# Reshaping a minibinder for a thylakoid lumen protein

The starting design is a 75-residue minibinder whose fourth strand pairs with a strand of its target, the chloroplastic thylakoid lumenal 15.0 kDa protein 2 of Arabidopsis thaliana. Its third strand lies against a target helix, and its first helix rests on target loops.

Target: KVGVNKPELLPKEFTSVIDVADFLSNGQEKRIAQEIANLEKDTGFKLRVLAQNYPVTPGLAIKDFWQVDDSTIVFVADPTFGNILNFNVGATVDLDIPRSFWSRLAGKYGNMFYWKEKGEDASIEAAVMAISSCLREPVGRNNCAEIQ

Starting design: EESLAELLEAMLERLEEENGRDFEVEEEEDEDGDIYFVVYDPDDDNDIYYFFVNEDEEGEETISKLWVFRDEDDD

Structure prediction before any mutation:
Amino acid sequence: KVGVNKPELLPKEFTSVIDVADFLSNGQEKRIAQEIANLEKDTGFKLRVLAQNYPVTPGLAIKDFWQVDDSTIVFVADPTFGNILNFNVGATVDLDIPRSFWSRLAGKYGNMFYWKEKGEDASIEAAVMAISSCLREPVGRNNCAEIQ
Amino acid sequence: EESLAELLEAMLERLEEENGRDFEVEEEEDEDGDIYFVVYDPDDDNDIYYFFVNEDEEGEETISKLWVFRDEDDD
């Protein structure tokens, strides 16, 4: 078996937001990238956003492009199977953030009722802001309990 | 709508295709009684996928994916 690896779908220069599905306007991409930069400066966590739709998917190429490590969150917006919110987290993130946070976030903003009514861009922006808010909370047993 | 089992199978096939690996699936139950799936390669435990079952306002079940990854052991 050979995995999916399509580096040709990736931009030539670094960006924290890659929208191969065309879900986001340029202005939305810039706002999200700014929030990602602020979050990284404030917390050290590296949020990266990939918006895709099967079969146009970069696959394994993303790991090298973003140099994912234990403090990285790769948020993949892909509506193929209904829920648009998919998360990939390094071990440090997994230690700090309860896994139930990701499930609750996906349930709230990723369901098909939500993005068909509000738009894929609305799900993506809501998820980015929720992740940013959660990562800024002090680490604890009940951190990230509420989703805004 | 597709059944939960059909959705799980489709997502598993997609995951295996994307990674070029075969995965095992185990059904688990969290503290609240909600079902989730642990998807892993028994020969390589650096990557673990969690498939969480979600329900929308209309009661339709969906699955979201969380991948937890770790760099190679550095001992």
């Amino acid at each position: 078996k050979v995995g999916v690896n399509k580096p040709e779908l990736l931009p030539k220069e670094f960006t924290s937001v890659i929208d191969v599905a065309d879900f986001l306007s340029n202005g939305q991409e810039k706002r999200i990238a700014q929030e990602i930069a602020n979050l990284e400066k404030d917390t050290g966590f590296k949020l990266r956003v990939l918006a895709q739709n099967y079969p146009v998917t970069p696959g394994l190429a993303i790991k090298d492009f973003w140099q994912v490590d234990d403090s990285t969150i790769v948020f993949v917006a892909d509506p193929t199977f209904g829920n648009i919110l998919n998360f990939n987290v390094g071990a440090t993130v997994d230690l700090d953030i309860p896994r139930s946070f990701w499930s609750r976030l996906a349930g709230k903003y990723g369901n098909m009722f939500y993005w068909k009514e509000k738009g894929e861009d609305a799900s993506i922006e809501a998820a980015v802001m929720a992740i940013s808010s959660c990562l800024r909370e002090p680490v604890g047993r009940n951190n990230c309990a509420e989703i805004q | 709508e597709e059944s939960l089992a059909e959705l799980l199978e489709a997502m598993l096939e997609r995951l295996e295709e994307e990674n070029g690996r075969d995965f095992e699936v185990e059904e688990e139950e969290d503290e609240d009684g909600d079902i989730y799936f642990v998807v892993y390669d028994p020969d390589d435990d650096n990557d673990i996928y969690y498939f969480f079952v979600n329900e929308d306002e209309e009661g339709e079940e969906t699955i979201s994916k969380l991948w937890v990854f770790r760099d190679e052991d550095d001992d």

Every structure and effect described here is a computed prediction, not a measurement. Each round mutates the template, the best binder so far.

## Round 1: R to A at position 14, D to E at position 22

Binder R14 touches target Y54 and F81 and forms a salt bridge with D78; binder D22 pairs with target K1. Would you expect these mutations to loosen the hold?

Result: No, the predicted hold is about the same, and the template stays. A14 keeps the aromatic contacts, so both salt bridges seem dispensable.

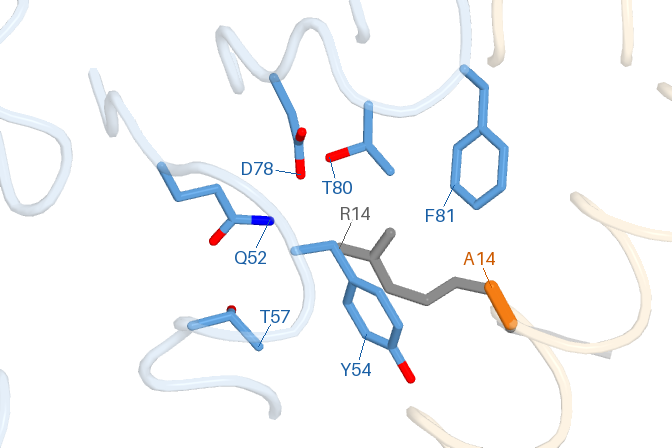
R to A at position 14 near target Y54, D78 and F81, with the old side chain gray, the new orange and target residues blue. These views use one predicted model apiece and draw its polar contacts as dashes; the discussion ignores those that don't recur across predictions.

## Round 2: A to Q at position 10, N to H at position 54, K to I at position 65

Binder A10 touches target F81, N54 meets target S103 and G107, and K65 pairs backbones with target F87. Suppose these mutations were present: would the binder be poorer?

Result: No, it is predicted to be better and becomes the template. Q10 still touches target F81, H54 spans target S103, A106 and G107, and I65 adds target V56 and N86. Broader packing may help, though no mutation is isolated.

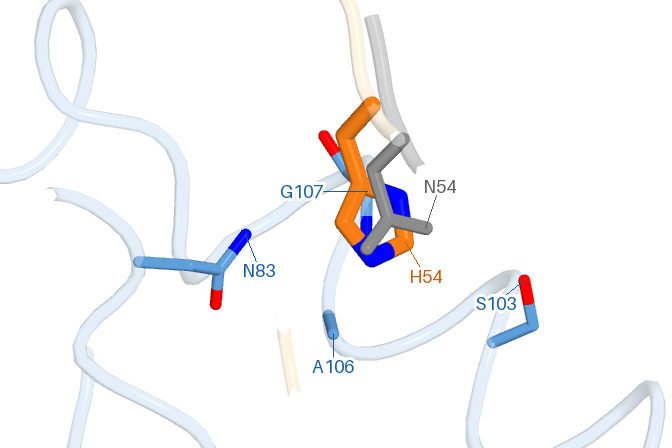
N to H at position 54, beside target S103, A106 and G107.

## Round 3: Y to D at position 50, D to H at position 71

Binder Y50 hydrogen-bonds to target R99, while D71 sits near the like-charged target D70. Any binding benefit from these mutations?

Result: No predicted benefit or harm; the template stays. D50 forms a salt bridge with target R99, and H71 hydrogen-bonds to target D70. Better charge matching may merely offset lost tyrosine packing.

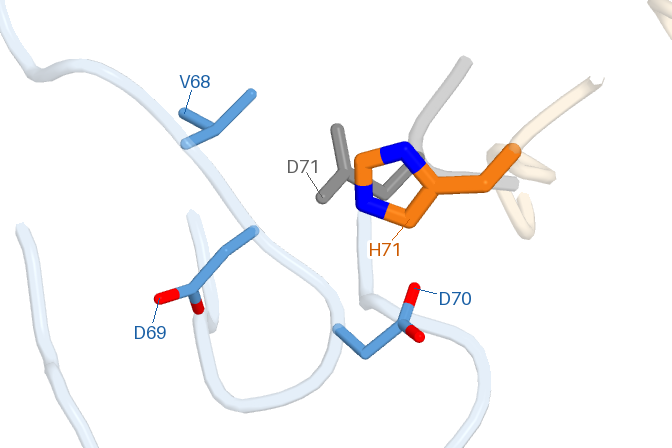
D to H at position 71, beside target D69 and D70.

## Round 4: E to P at position 57, D to S at position 71

Binder E57 rests on target F113, and D71 bonds through its backbone to target D70. Plainly put, do these mutations help or harm binding?

Result: Neither, by prediction; the template stays. P57 keeps its contact, and S71 adds hydrogen bonds to target D70, perhaps worth little where water competes.

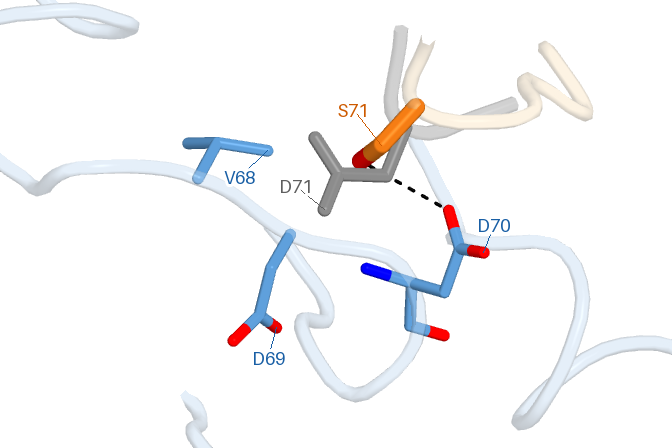
D to S at position 71, beside target D69 and D70.

## Round 5: E to L at position 57, D to R at position 71

Binder E57 and D71 again start against target F113 and D70. Is binding impaired by these mutations?

Result: No, predicted binding is preserved; the template stays. L57 touches target F113, and R71 reaches target D69 without a salt bridge. Charge seems unimportant at both positions.

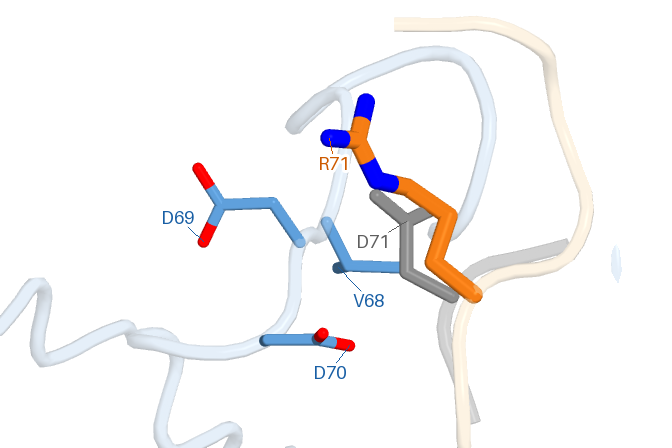
D to R at position 71, beside target D69 and D70.

## Round 6: E to H at position 57, T to H at position 62, L to F at position 66

Binder E57 touches target F113, T62 meets target G82, N83 and M112, and L66 sits among target F87, V89, R99 and W102. Do these mutations favour binding or disfavour it?

Result: Neither, the prediction suggests; the template stays. H62 contacts target N83 and N111. H57 and F66 keep their predecessors' partners, which may explain the tie.

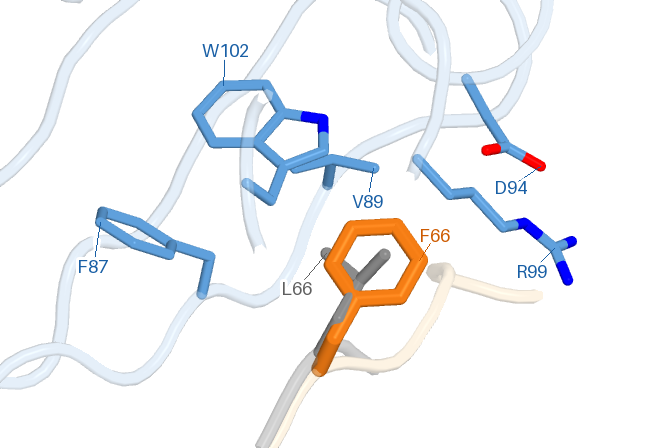
L to F at position 66, among target F87, V89, R99 and W102.

## Round 7: M to R at position 11, T to S at position 62

Binder M11 lies against target F81, and T62 hydrogen-bonds to target N83. Would you expect these mutations to loosen the hold?

Result: No, the predicted hold tightens greatly, making this the template. Both contacts persist, while S62 leaves target M112. Binder E17, E18 and D22 gain bonds to target Y54, V4 and K1, as E18 loses others. These shifts do not clearly explain so large a gain.

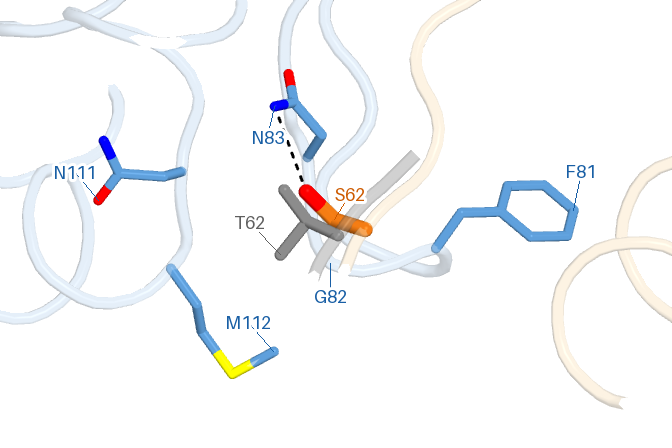
T to S at position 62, beside target G82, N83 and M112.

## Round 8: G to T at position 20, F to V at position 69

Binder G20 grazes the target's N-terminus, and F69 covers target V68, D69 and N88 to G90. With these mutations, would the binder be poorer?

Result: No, it is predicted to be about as good; the template stays. T20 engages target V2. Binder V69 loses the ring's packing but keeps backbone bonds to target V89 and A91, which may matter more.

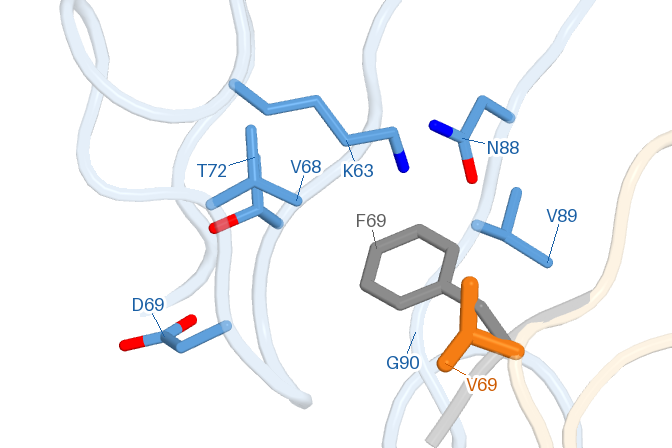
F to V at position 69, beside target V68, N88 and V89.

## Round 9: R to I at position 14, R to Y at position 70, E to Y at position 72

Binder R14 touches target Y54 and F81, R70 skims target D70 and A91, and E72 has no lasting partner. Any binding benefit here?

Result: No benefit or harm is predicted; the template stays. I14 keeps both contacts, Y70 meets target A91, and Y72 remains free. The tyrosines are probably too peripheral to matter.

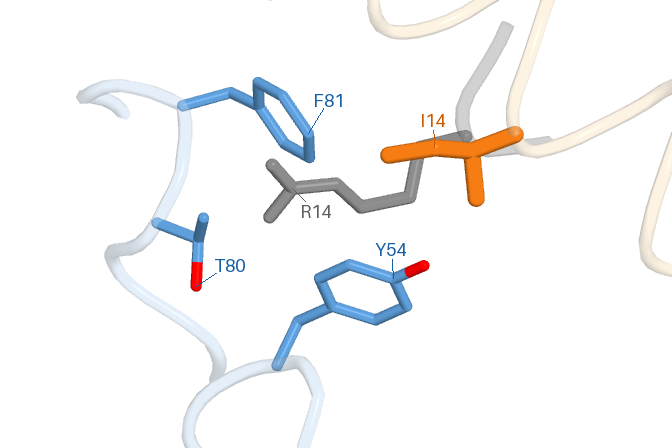
R to I at position 14, beside target Y54 and F81.

## Round 10: E to V at position 58, F to T at position 69

Binder E58 touches target F113, and F69 lies across target N88 to G90. Do these mutations help or harm?

Result: Neither, really, as modelled; the template stays. V58 keeps its contact. T69 hydrogen-bonds to target N88 and retains the backbone pairing, again suggesting the ring is optional.

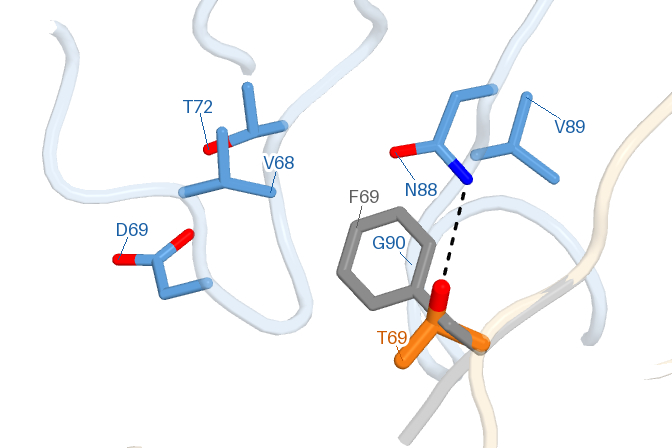
F to T at position 69, beside target N88, V89 and G90.

## Round 11: R to M at position 14, H to F at position 54

Binder R14 touches target Y54 and F81, and H54 covers target S103, A106 and G107. Is binding impaired by these mutations?

Result: Yes, predicted binding is impaired, so the template stays. Both replacements keep those partners, but binder D56 loses target N111 and F113. That loss may contribute, though neither mutation can be blamed alone.

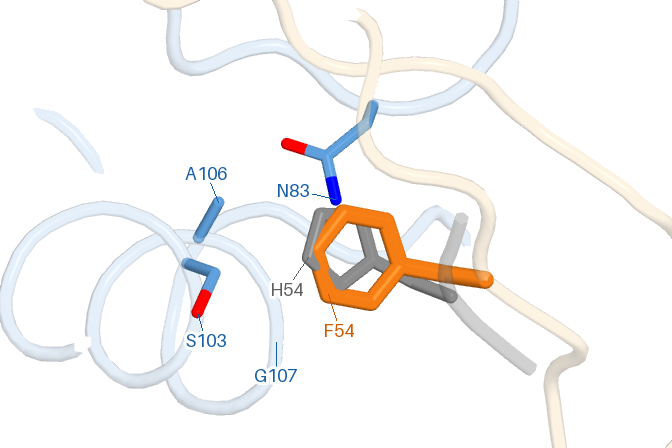
H to F at position 54, beside target S103, A106 and G107.

## Round 12: I to M at position 63, W to H at position 67

Binder I63 brushes target N83 and N86, and W67 lies against target K63 and N88. Do these mutations favour binding or disfavour it?

Result: They favour predicted binding and join the template. M63 remains marginal. H67 keeps the strand pairing, leaves target K63 and hydrogen-bonds to N88. A smaller polar side chain may suit this spot, though the mutations are not separated.

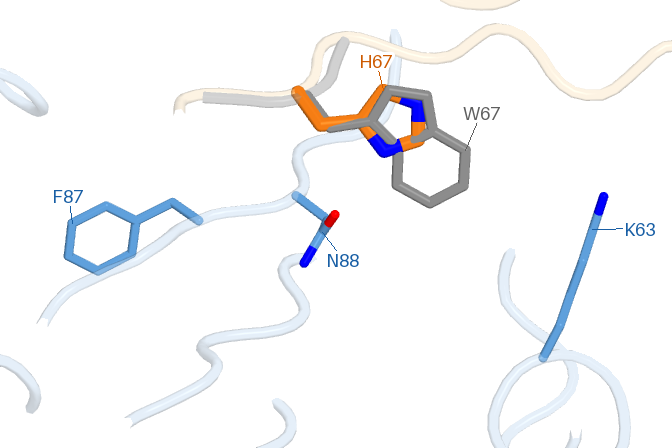
W to H at position 67, beside target K63, F87 and N88.

## Round 13: M to I at position 63, I to Q at position 65, H to Q at position 67

Binder M63 grazes target N83 and N86, I65 makes backbone bonds to target N86 and F87, and H67 bonds to target N88. Would you expect a looser hold?

Result: No, the computed hold is essentially unchanged; the template stays. Q65 leans on target N86. Q67 touches target N88 without histidine's hydrogen bond, suggesting that bond is not essential.

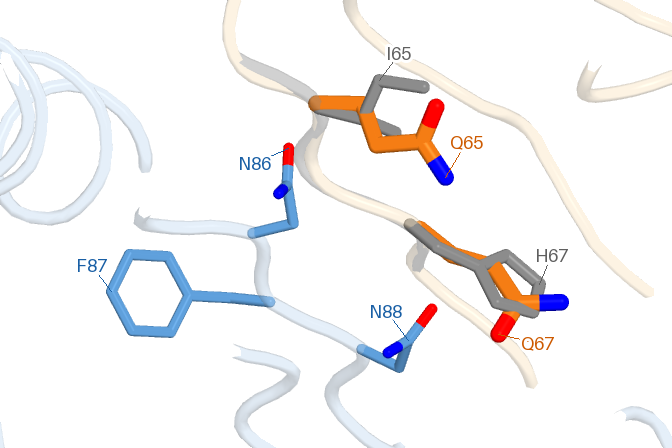
H to Q at position 67 and I to Q at position 65, along target N86, F87 and N88.

## Round 14: G to I at position 20, S to M at position 64

Binder G20 only skims target K1 to G3, and S64 touches target N83. Suppose both were mutated: would the binder be poorer?

Result: Yes, far poorer by prediction; the template stays. I20 presses on the target's N-terminus, and M64 reaches target F87, W102, S103 and A106. Binder E17 and E18 lose target Y54. Added bulk at either site may disturb the fit despite the new contacts.

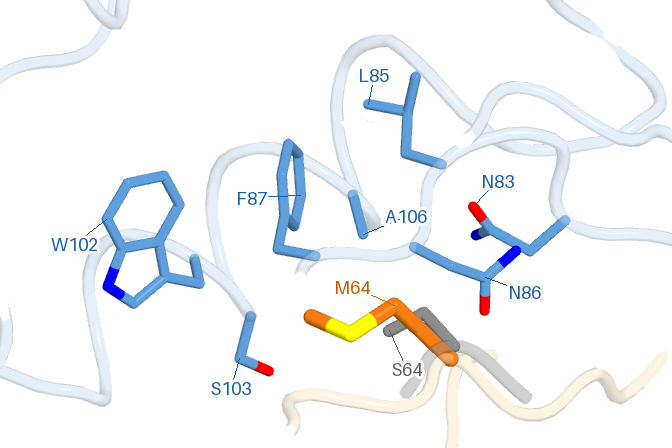
S to M at position 64, among target F87, W102, S103 and A106.

## Round 15: H to F at position 54, L to K at position 66

Binder H54 covers target S103, A106 and G107, and L66 nestles among target F87, V89, R99 and W102. Any binding benefit from these mutations?

Result: None predicted, and no harm; the template stays. F54 adds target N83. K66 keeps target W102 and forms a salt bridge with D94, possibly compensating for lost packing.

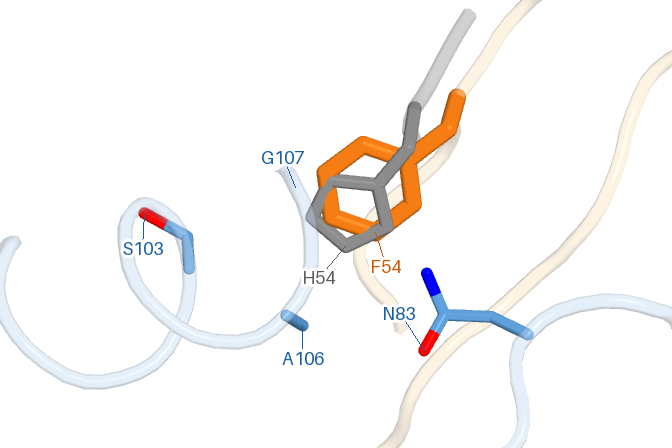
H to F at position 54, beside target N83, S103, A106 and G107.

## Round 16: R to T at position 11, R to D at position 14

Both binder arginines touch target F81. R11 also bonds to target N86, and R14 meets target Y54 and D78. Do these mutations help or harm?

Result: They slightly harm predicted binding; the template stays. T11 disengages, and D14 keeps only target F81. Lost reach, or negative charge near target D78, may be responsible.

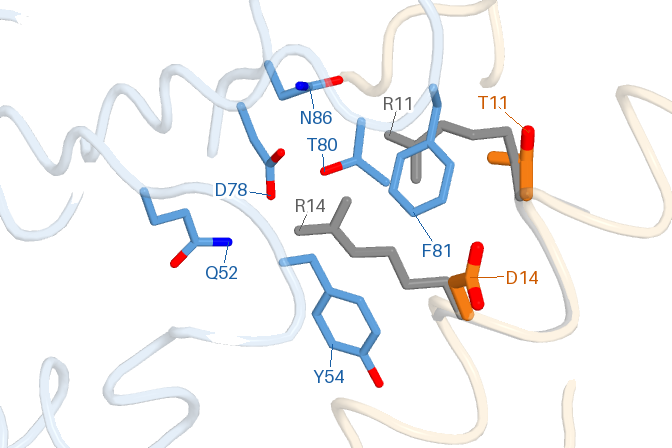
R to D at position 14 and R to T at position 11, near target Y54, D78, F81 and N86.

## Round 17: D to P at position 22, E to P at position 57, I to M at position 65

Binder D22 pairs with target K1, E57 touches target F113, and I65 bonds to target N86 and F87. Is binding impaired by these mutations?

Result: No, modelled binding is preserved; the template stays. P22 loses the salt bridge, P57 keeps its contact, and M65 adds packing against target N86. The intact backbone pairing probably matters more.

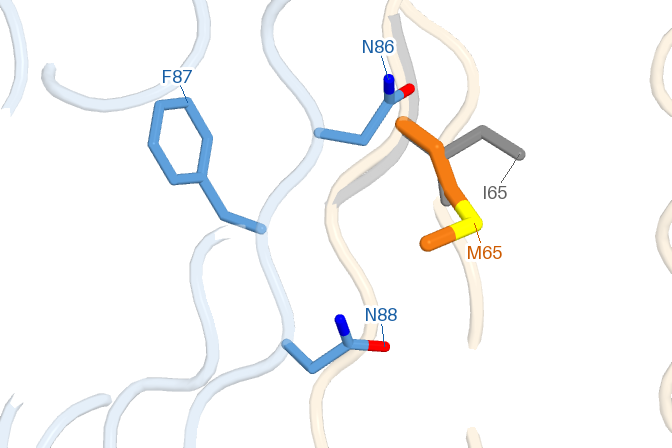
I to M at position 65, beside target N86, F87 and N88.

## What this target wants

The best design comes from round 12 and is predicted to bind far better than the start. It carries Q10, R11, H54, S62, M63, I65 and H67.

Final design: EESLAELLEQRLERLEEENGRDFEVEEEEDEDGDIYFVVYDPDDDNDIYYFFVHEDEEGEESMSILHVFRDEDDD

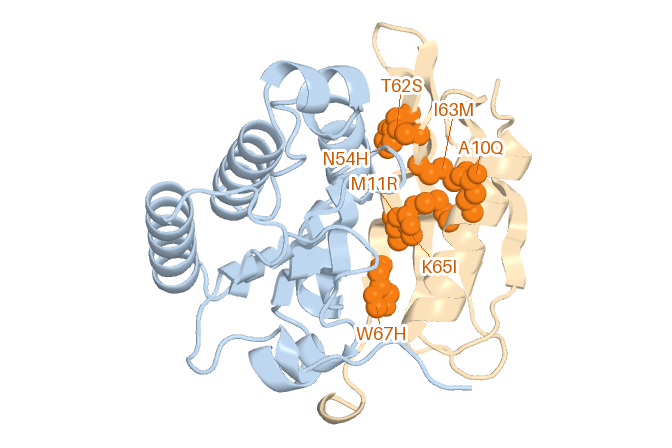
The final complex, with the target pale blue, the binder pale orange and mutated side chains as orange spheres.

The predictions favour a binder strand, positions 65 to 69, paired with target N86 to A91. Side chains at 65 and 69 can vary, while 67 appears to prefer a modest polar residue to tryptophan. Position 66 accepts leucine or phenylalanine against target F87 and W102, or lysine reaching D94.

Around that strand, the favoured design places serines at 62 and 64 beside target N83, histidine at 54 on the target helix, and aspartate at 56 against target N111 and F113. Arginines at 11 and 14 cover target F81. The replacements tried at binder positions 22, 57 and 71 bring no predicted gain.

The predictions argue most strongly against adding bulk at 20 and 64 together, plainly against combining M14 with F54, and mildly against combining T11 with D14. Because mutations always arrive in groups, preferences at single positions remain inferences.